The binder covered a largely acidic helix and the neighbouring strands and loops on its target, a pyridoxamine 5'-phosphate oxidase-like protein from Actinomycetospora. All structures and binding effects below, however plausible, were computed rather than measured.

Target sequence: MLSPTTWTEIAPDDCEDLLRSCAHGRFLYTDRALPAIQPTRFQLEGSRLLFLAPPRLKIAQGHVFSFHVEADDAVWTVTAHGPVALQRPGPPQPRGRAGCRDTESFAVDPNEPLVLEIKLIVGHRIQRQAGSA

Starting antibody Fv: VH: QVKLVESGGGVVQPGRSLRLSCEASGFMFKYAFLHWVRQAPGKGLEWVAVIKGPGGNTYYADSVKGRFTISRDNSKNTVFMQMDSLRAEDTAVYYCHRRSRLLDRTKSYWGQGTLVTVSS VL: DIQMTQSPSTLSASVGDRVTITCRASQFIGDDLAWYQQKPGKAPKLLIYKASNLKSGVPSRFSGSGSETHFTLTISSLQPDDVATYYCQETLSDFLTFGQGTKVEIK

Modelled complex:
Amino acid sequence: MLSPTTWTEIAPDDCEDLLRSCAHGRFLYTDRALPAIQPTRFQLEGSRLLFLAPPRLKIAQGHVFSFHVEADDAVWTVTAHGPVALQRPGPPQPRGRAGCRDTESFAVDPNEPLVLEIKLIVGHRIQRQAGSA
Amino acid sequence: QVKLVESGGGVVQPGRSLRLSCEASGFMFKYAFLHWVRQAPGKGLEWVAVIKGPGGNTYYADSVKGRFTISRDNSKNTVFMQMDSLRAEDTAVYYCHRRSRLLDRTKSYWGQGTLVTVSS
Amino acid sequence: DIQMTQSPSTLSASVGDRVTITCRASQFIGDDLAWYQQKPGKAPKLLIYKASNLKSGVPSRFSGSGSETHFTLTISSLQPDDVATYYCQETLSDFLTFGQGTKVEIK
Repeated sequence: MLSPTTWTEIAPDDCEDLLRSCAHGRFLYTDRALPAIQPTRFQLEGSRLLFLAPPRLKIAQGHVFSFHVEADDAVWTVTAHGPVALQRPGPPQPRGRAGCRDTESFAVDPNEPLVLEIKLIVGHRIQRQAGSA
Repeated sequence: QVKLVESGGGVVQPGRSLRLSCEASGFMFKYAFLHWVRQAPGKGLEWVAVIKGPGGNTYYADSVKGRFTISRDNSKNTVFMQMDSLRAEDTAVYYCHRRSRLLDRTKSYWGQGTLVTVSS
Repeated sequence: DIQMTQSPSTLSASVGDRVTITCRASQFIGDDLAWYQQKPGKAPKLLIYKASNLKSGVPSRFSGSGSETHFTLTISSLQPDDVATYYCQETLSDFLTFGQGTKVEIK
């Protein structure tokens, strides 16, 4: 039987410090209709996460993505959420699909520089309880 | 209730050393980036140094490189600044400072400051 | 290194006047800029974060604007309680560079 786990919320200011203490994390996205996770290096600039695009990424205006970091010993986790865009300027373009409009998703080449604008950050401490309730 | 309390200021002669402390509470200290910021009498705020979370990487303003050392003891929730080869221009109130810069509810935390006077 | 330049260094105005302080960054900082108010003998107090967001409890006569490299703090109607020195601070880097300050006085 697994021991009970307590998850305590981490204050947003502490979540920022934890995120800034890491150089690697996990980008969460959708690959062919399935949840996908891309481990990647990142940089934090102000409220923006900078990293390189995974294979088979599609982006749509306003679509929220997630970026996850955790302690090496798994005693805390932090997840940042927000819209993702290419760093390079340019309007969205249809790519080989009939009927696509400027509000539709578009494909991103692997290794394109991306920006995730952090709109929400959540974190938890993870403790095994010293006994069962 | 984030709290930062500086101590260790005083009057010293040029060329001497002084060690400042900043005791902290109310947050996950081990991971926090903590700064020293100073203000000379009648002058503006000047960033001096930062120590990053848990690897403890440190960075310094050019004006203090090679003379000042920032450090931390995570078991005591304390940041230190060892100030060697002090000069008259180091005379200032020294603040311990923590700043969050994400999200709409950004917070800025300052201690009360500790005065360092370098004079003959 | 990011350099922050404020102008003017000193500003005298009458009660009720509109006061404008500018801050320029030596490189793009987006909207990662804060404004502080400091009264003598006190630690600085945060007024504005992310260039334009008013901190809770700060009077609505304070406002911030600008982005990229040019930023403005405005007091729409100066009050005696607003006599202080004002600083901008870039919040993009881990180094947190300050402007040199603007002292605001009542005529």

Numbering runs sequentially along each chain, not by an antibody scheme. Binder residues are labelled heavy or light, and all others belong to the target. Each variant was made from, and compared with, the best design so far.

The first variant had phenylalanine in place of both heavy Leu102, which packed against Glu16, Ser47 and Ile118, and light Leu92, which rested on Glu45. Predicted binding was essentially unchanged, and the starting design was kept. Both rings retained those contacts, and light Phe92 added a backbone hydrogen bond to Gly46, suggesting room for larger nonpolar side chains.

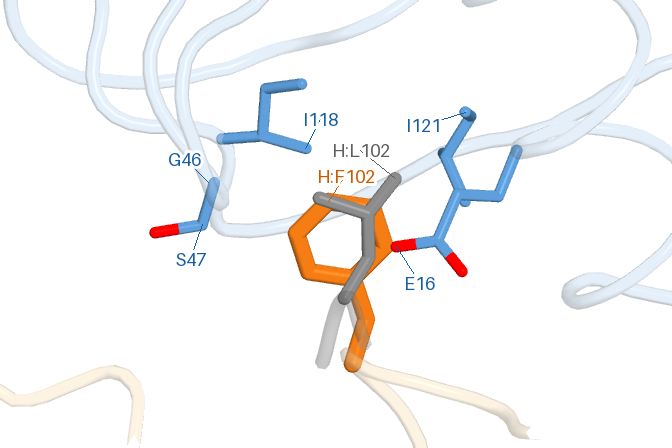
Phenylalanine (orange) in place of heavy Leu102 (gray), with target Glu16, Gly46, Ser47, Ile118 and Ile121 (blue). Here and below, any dashes link polar atoms that lie close in one sampled model; a bond that most other predictions lack is treated as absent in the text.

Tyrosine in place of heavy Pro54, which grazed Ser21, was paired with histidine in place of heavy Arg98, which formed salt bridges with Asp14 and Asp17 and hydrogen-bonded to the Asp13 backbone. The result was a large predicted loss. No reliable pose emerged, so the cause was uncertain, although a mostly neutral histidine would poorly replace a cation beside these aspartates.

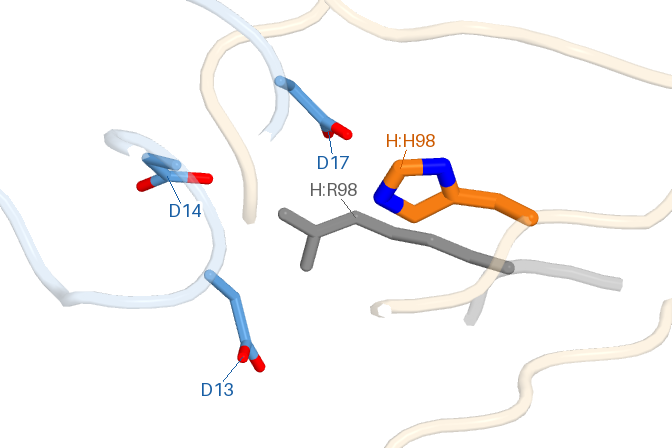
Histidine in place of heavy Arg98, with Asp13, Asp14 and Asp17.

Lysine in place of the same aspartate-binding heavy Arg98 was tested alone. Predicted binding was improved, and the substitution was carried forward. Lysine kept only the Asp17 salt bridge; heavy Tyr31 gained packing on Asp17, while light Lys50 lost its bridge to Glu117. Positive charge apparently suited the site, but the contacts did not explain the advantage over arginine.

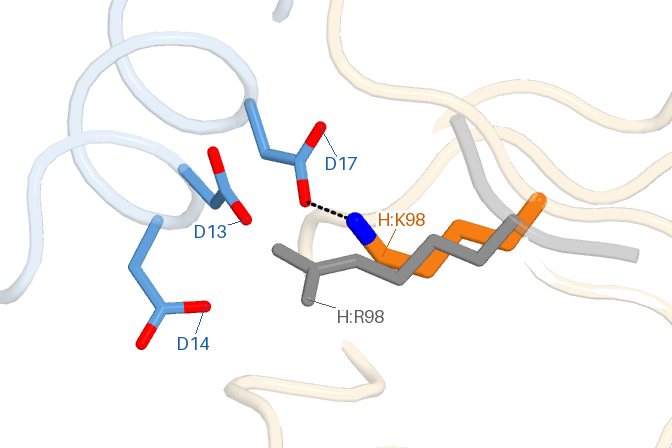
Lysine in place of heavy Arg98, with Asp13, Asp14 and Asp17.

Tyrosine in place of heavy Leu102, still packed on Glu16, Ser47 and Ile118, came with leucine in place of light Lys50, which hydrogen-bonded to Ser47 near Arg48. This variant was expected to be a weaker binder. The tyrosine held only the backbone hydrogen bond to Glu16, the leucine made no lasting contact, and light Asp32 lost its salt bridge to Arg48. Either substitution could have been responsible.

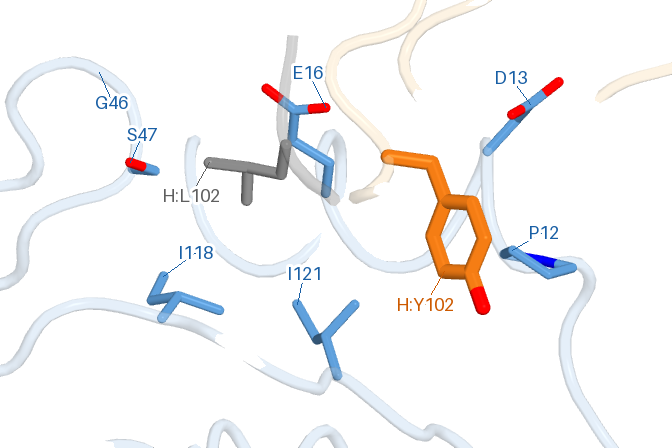
Tyrosine in place of heavy Leu102, with Pro12, Asp13, Glu16, Gly46, Ser47, Ile118 and Ile121.

Leucine in place of light Lys50, the partner of Ser47, was then examined by itself. It was predicted to be damaging. The Ser47 hydrogen bond and the bridge from light Asp32 to Arg48 both disappeared again. Despite lying near a like charge, the lysine probably helped organize this polar patch, as a hydrocarbon side chain could not.

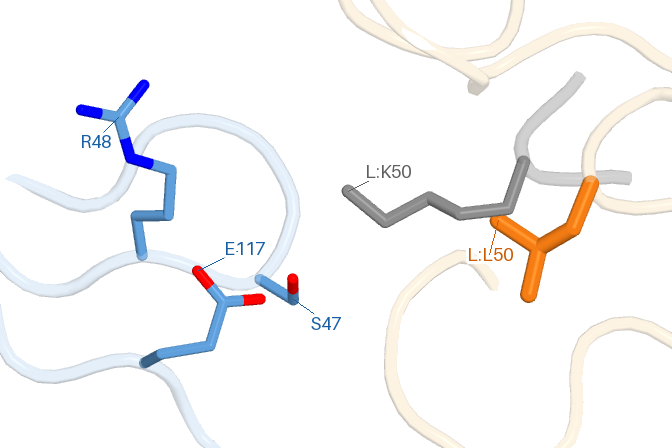
Leucine in place of light Lys50, with Ser47, Arg48 and Glu117.

In CDR-H3, lysine in place of heavy Arg101, which lay near Arg20, accompanied asparagine in place of heavy Leu102, with its packing on Glu16, Ser47 and Ile118. Predicted binding was reduced. Both positions kept their backbone hydrogen bonds to Glu16, and the lysine reached Gly46, but the small, polar asparagine lost the leucine's packing, a plausible contributor.

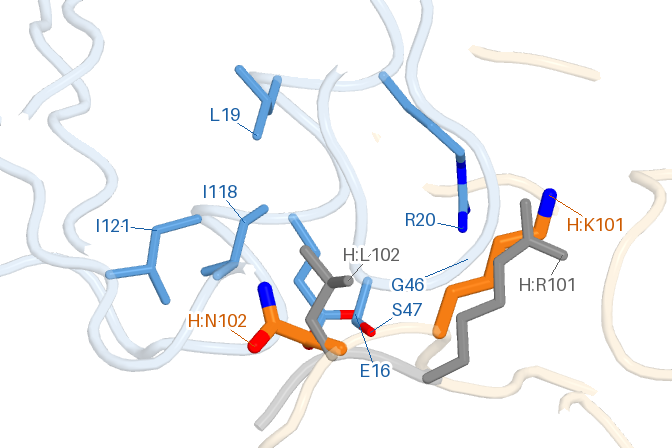
Asparagine in place of heavy Leu102 and lysine in place of heavy Arg101, with Glu16, Leu19, Arg20, Gly46, Ser47, Ile118 and Ile121.

Heavy Met28 in CDR-H1 packed on Asp14, Leu18 and Arg125, and its backbone hydrogen-bonded to Asp14. Valine in its place was combined with asparagine in place of light Lys50, the Ser47 partner. By the model, this variant was less likely to bind. Valine retained only packing on Asp14, and asparagine found no stable partner, suggesting that both were too short. Salt bridges from light Asp32 to Arg48 and light Asp94 to Arg20 also vanished.

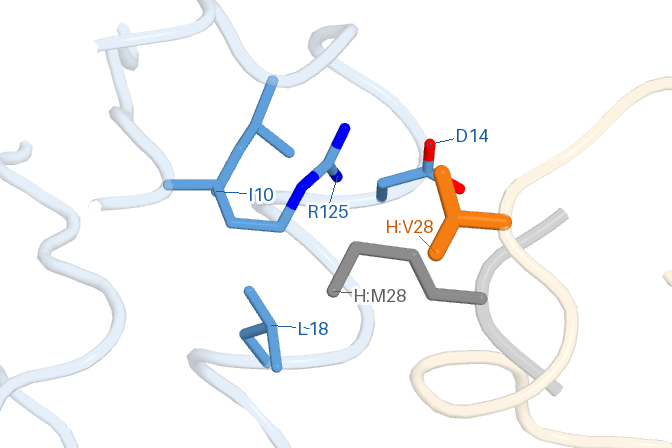
Valine in place of heavy Met28, with Ile10, Asp14, Leu18 and Arg125.

Serine in place of heavy Arg105 and tyrosine in place of light Gly30 altered two residues with no persistent target contact. The pair gave a predicted gain and was retained. The serine packed on Pro12 and Asp13 and hydrogen-bonded to Asp13 and Glu16, while the tyrosine lay against Arg48. Heavy Leu102 reached Ile121, and salt bridges returned between heavy Arg101 and Glu16 and between light Lys50 and Glu117. A small hydroxyl near the helix and a ring against arginine may both have helped.

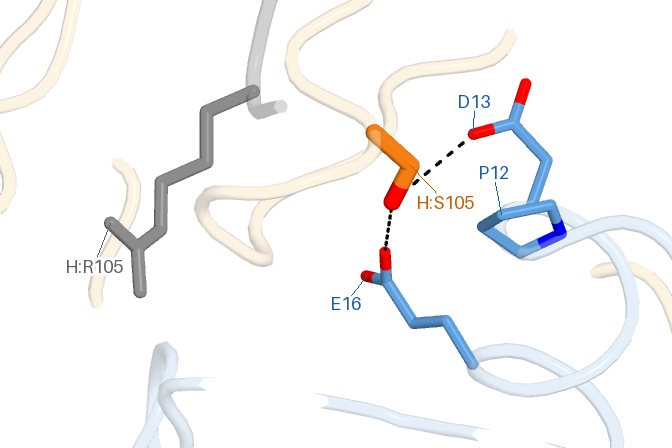
Serine in place of heavy Arg105, with Pro12, Asp13 and Glu16, the old binder laid onto the new pose.

Glycine in place of heavy Ser100, which hydrogen-bonded to Asp13, was joined by leucine in place of light Lys50, now engaging both Ser47 and Glu117. Predicted binding was sharply reduced. Glycine only brushed the helix, the leucine had no steady partner, and heavy Arg101 lost its Glu16 salt bridge, although heavy Leu103 gained packing on Ile118 and Leu120. Given the leucine's earlier effect, the loss could not be assigned to glycine alone.

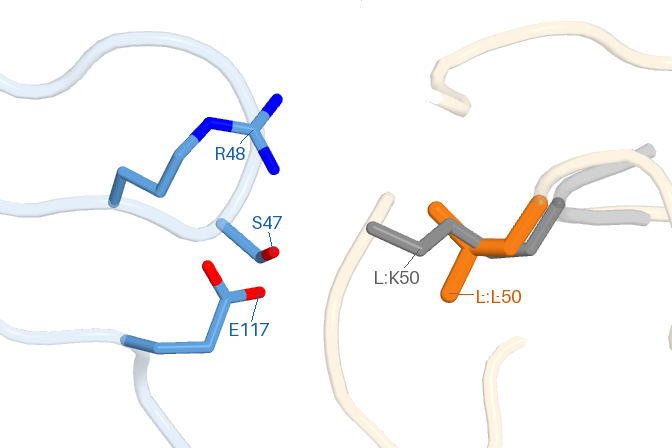
Leucine in place of light Lys50, with Ser47, Arg48 and Glu117.

Proline in place of heavy Leu103 and serine in place of heavy Thr106 changed loop residues that were not steadily touching the target. This variant was expected to be a stronger binder and became the best design so far. Proline just reached Ser47 and Ile118, serine stayed clear, and heavy Tyr31 lost its packing on Trp76. The contacts did not account for the result; proline may have restrained the loop in a useful shape.

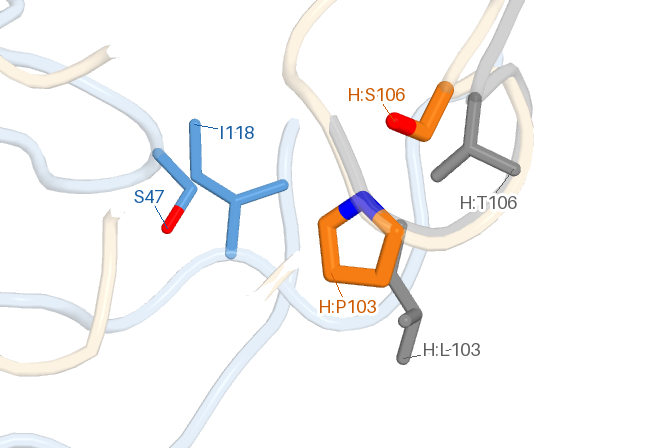
Proline in place of heavy Leu103 and serine in place of heavy Thr106, with Ser47 and Ile118.

Glutamine in place of light Tyr30, which packed on Arg48, was tested with tyrosine in place of light Leu92, which contacted Glu45 and the Gly46 backbone. A predicted loss followed. The new residues kept those contacts and added hydrogen bonds to Arg48 and Glu45 respectively, while heavy Ser105 came away from Pro12. Such bonds may barely repay the cost of displacing water, but the contacts left the loss largely unexplained.

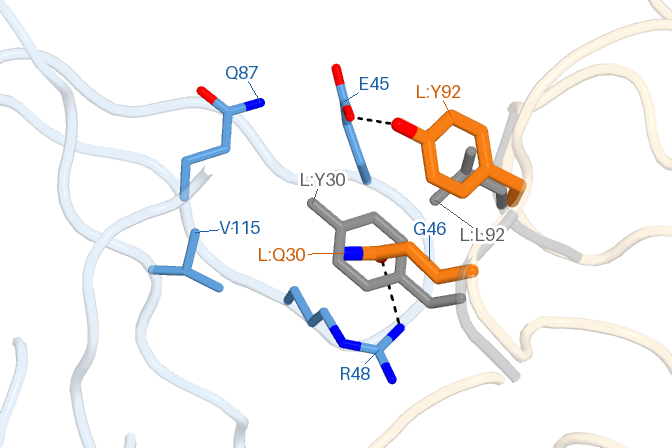
Tyrosine in place of light Leu92 and glutamine in place of light Tyr30, with Glu45, Gly46, Arg48, Gln87 and Val115.

Threonine in place of heavy Arg99, which grazed Glu16, came with tyrosine in place of heavy Arg101, which packed on Arg20 and bound Glu16 through its backbone. Together they were predicted to be damaging. Tyrosine preserved both contacts and heavy Tyr31 regained packing on Trp76, whereas threonine made no lasting contact. Removing positive charge opposite the acidic helix was a possible cause.

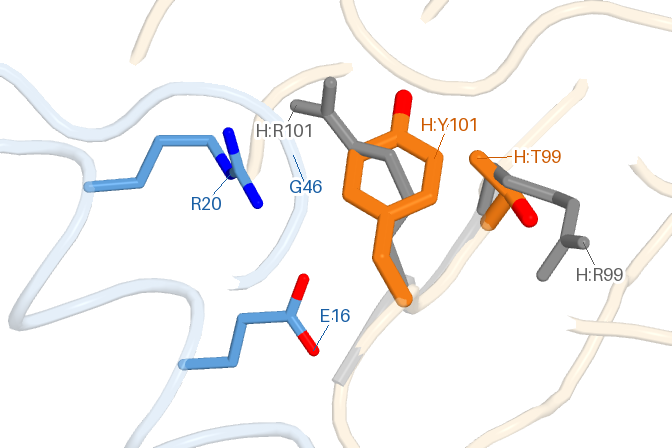
Tyrosine in place of heavy Arg101 and threonine in place of heavy Arg99, with Glu16, Arg20 and Gly46.

Glutamate in place of heavy Arg101 reversed the charge beside Glu16 and Arg20. Predicted binding was reduced. The binder adopted another pose, with this residue's backbone bonded to Asp14. The helix's overall acidity probably mattered more than nearby Arg20, though the earlier lysine variant suggested that keeping the charge did not ensure a favorable result.

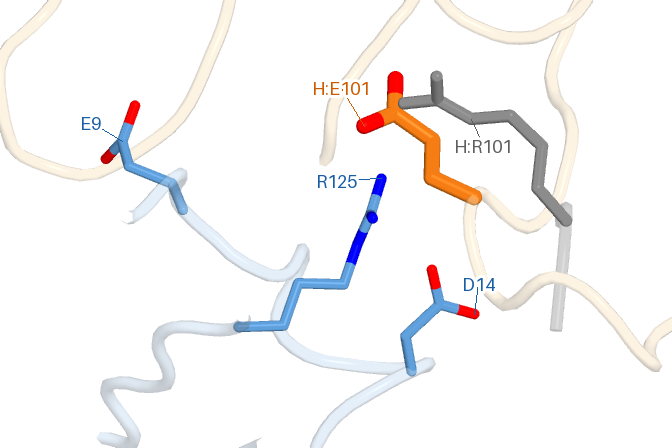
Glutamate in place of heavy Arg101, with Glu9, Asp14 and Arg125, the old binder laid onto the new pose.

Heavy Tyr31 packed on Asp17 and Leu18 and hydrogen-bonded to Trp76. Isoleucine in its place was paired with tyrosine in place of heavy Lys107, which lightly touched Asp13. The model made this variant far less likely to bind. In a different pose, the isoleucine lay on Pro12 and Asp13, and the new tyrosine on Asp17 and Arg20. Either losing the original ring or adding a competing one could have displaced the binder.

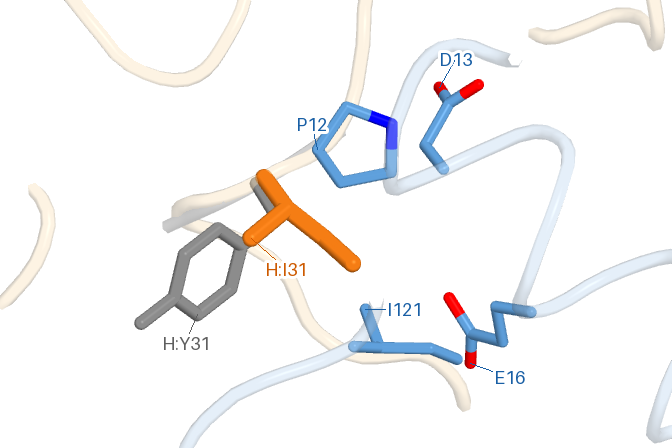
Isoleucine in place of heavy Tyr31, with Pro12, Asp13, Glu16 and Ile121, the old binder laid onto the new pose.

Threonine in place of heavy Pro54 and aspartate in place of heavy Arg99 changed marginal contacts with Ser21 and Glu16 respectively. A weaker binder was predicted. Threonine remained marginal, aspartate formed a salt bridge with Arg20, and heavy Arg101 gained packing on Gly46. The new bridge may have been outweighed by placing negative charge near the acidic helix.

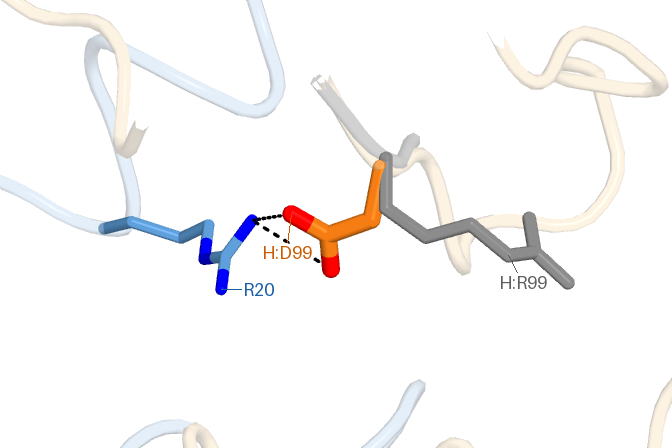
Aspartate in place of heavy Arg99, with Arg20.

Histidine was put in place of both heavy Tyr31, the partner of Asp17, Leu18 and Trp76, and heavy Tyr109, which hydrogen-bonded to Asp13. The predicted loss was large. The pose shifted, leaving heavy His31 grazing Pro12 and heavy His109 without a steady partner. The shorter rings probably could not reproduce the tyrosines' packing and hydrogen bonds, though their effects were not separated.

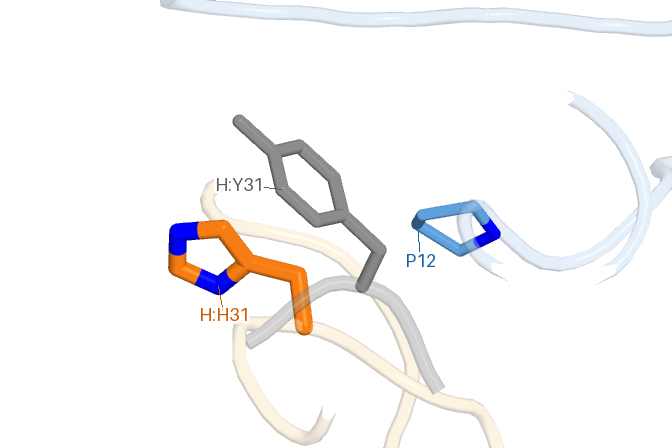
Histidine in place of heavy Tyr31, with Pro12, the old binder laid onto the new pose.

Glycine in place of heavy Ser100, still hydrogen-bonded to Asp13, was combined with serine in place of heavy Asp104, which skimmed Lys119 and Leu120. The combination was predicted to be advantageous and was kept. Glycine lightly touched Glu16, and serine brushed Pro12 and Ile121. These slight contacts explained little; removing a negative charge or letting the loop settle differently may have helped. The hydrogen bond from heavy Ser100 thus appeared dispensable in this setting.

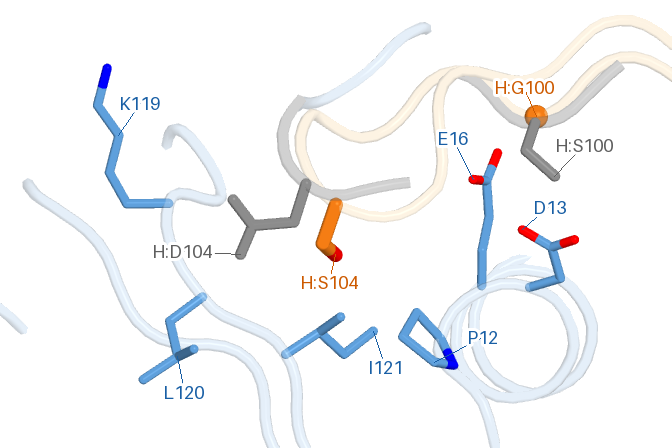
Glycine in place of heavy Ser100 and serine in place of heavy Asp104, with Pro12, Asp13, Glu16, Lys119, Leu120 and Ile121.

This last variant was the best overall, with a confidently modelled interface and predicted binding greatly improved over the start. It carried heavy Lys98, Gly100, Pro103, Ser104, Ser105 and Ser106, and light Tyr30.

Final design: VH: QVKLVESGGGVVQPGRSLRLSCEASGFMFKYAFLHWVRQAPGKGLEWVAVIKGPGGNTYYADSVKGRFTISRDNSKNTVFMQMDSLRAEDTAVYYCHKRGRLPSSSKSYWGQGTLVTVSS VL: DIQMTQSPSTLSASVGDRVTITCRASQFIYDDLAWYQQKPGKAPKLLIYKASNLKSGVPSRFSGSGSETHFTLTISSLQPDDVATYYCQETLSDFLTFGQGTKVEIK

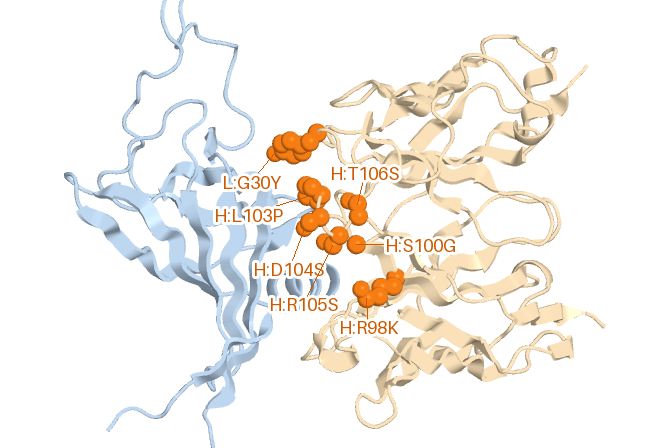
The final complex, with the target pale blue, the binder pale orange and side chains that differ from the start as orange spheres.

On this target, the predictions favored meeting the acidic helix with positive charge and hydroxyl groups: heavy Lys98 at Asp17, heavy Arg101 near Glu16, heavy Ser105 bonded to Glu16, and heavy Tyr109 bonded to Asp13. They favored long or aromatic side chains at heavy 28 and 31 over Leu18, and leucine at heavy 102 against Ile118 and Ile121, where phenylalanine appeared tolerated. Small residues and a proline suited the surrounding loop. On the adjoining strands and loops, the preferred arrangement was light Lys50 at Ser47 and Glu117, light Tyr30, Asp31 and Asp32 around Arg48, and a nonpolar residue at light 92 over Glu45.

The clearest changes to avoid, each predicted to be damaging alone, were leucine at light 50 and glutamate at heavy 101. Evidence from paired substitutions also argued against removing positive charge at heavy 98 or 99, shortening heavy Met28, replacing heavy Tyr31 and making heavy 102 polar. An added hydrogen bond or salt bridge did not by itself ensure a predicted gain.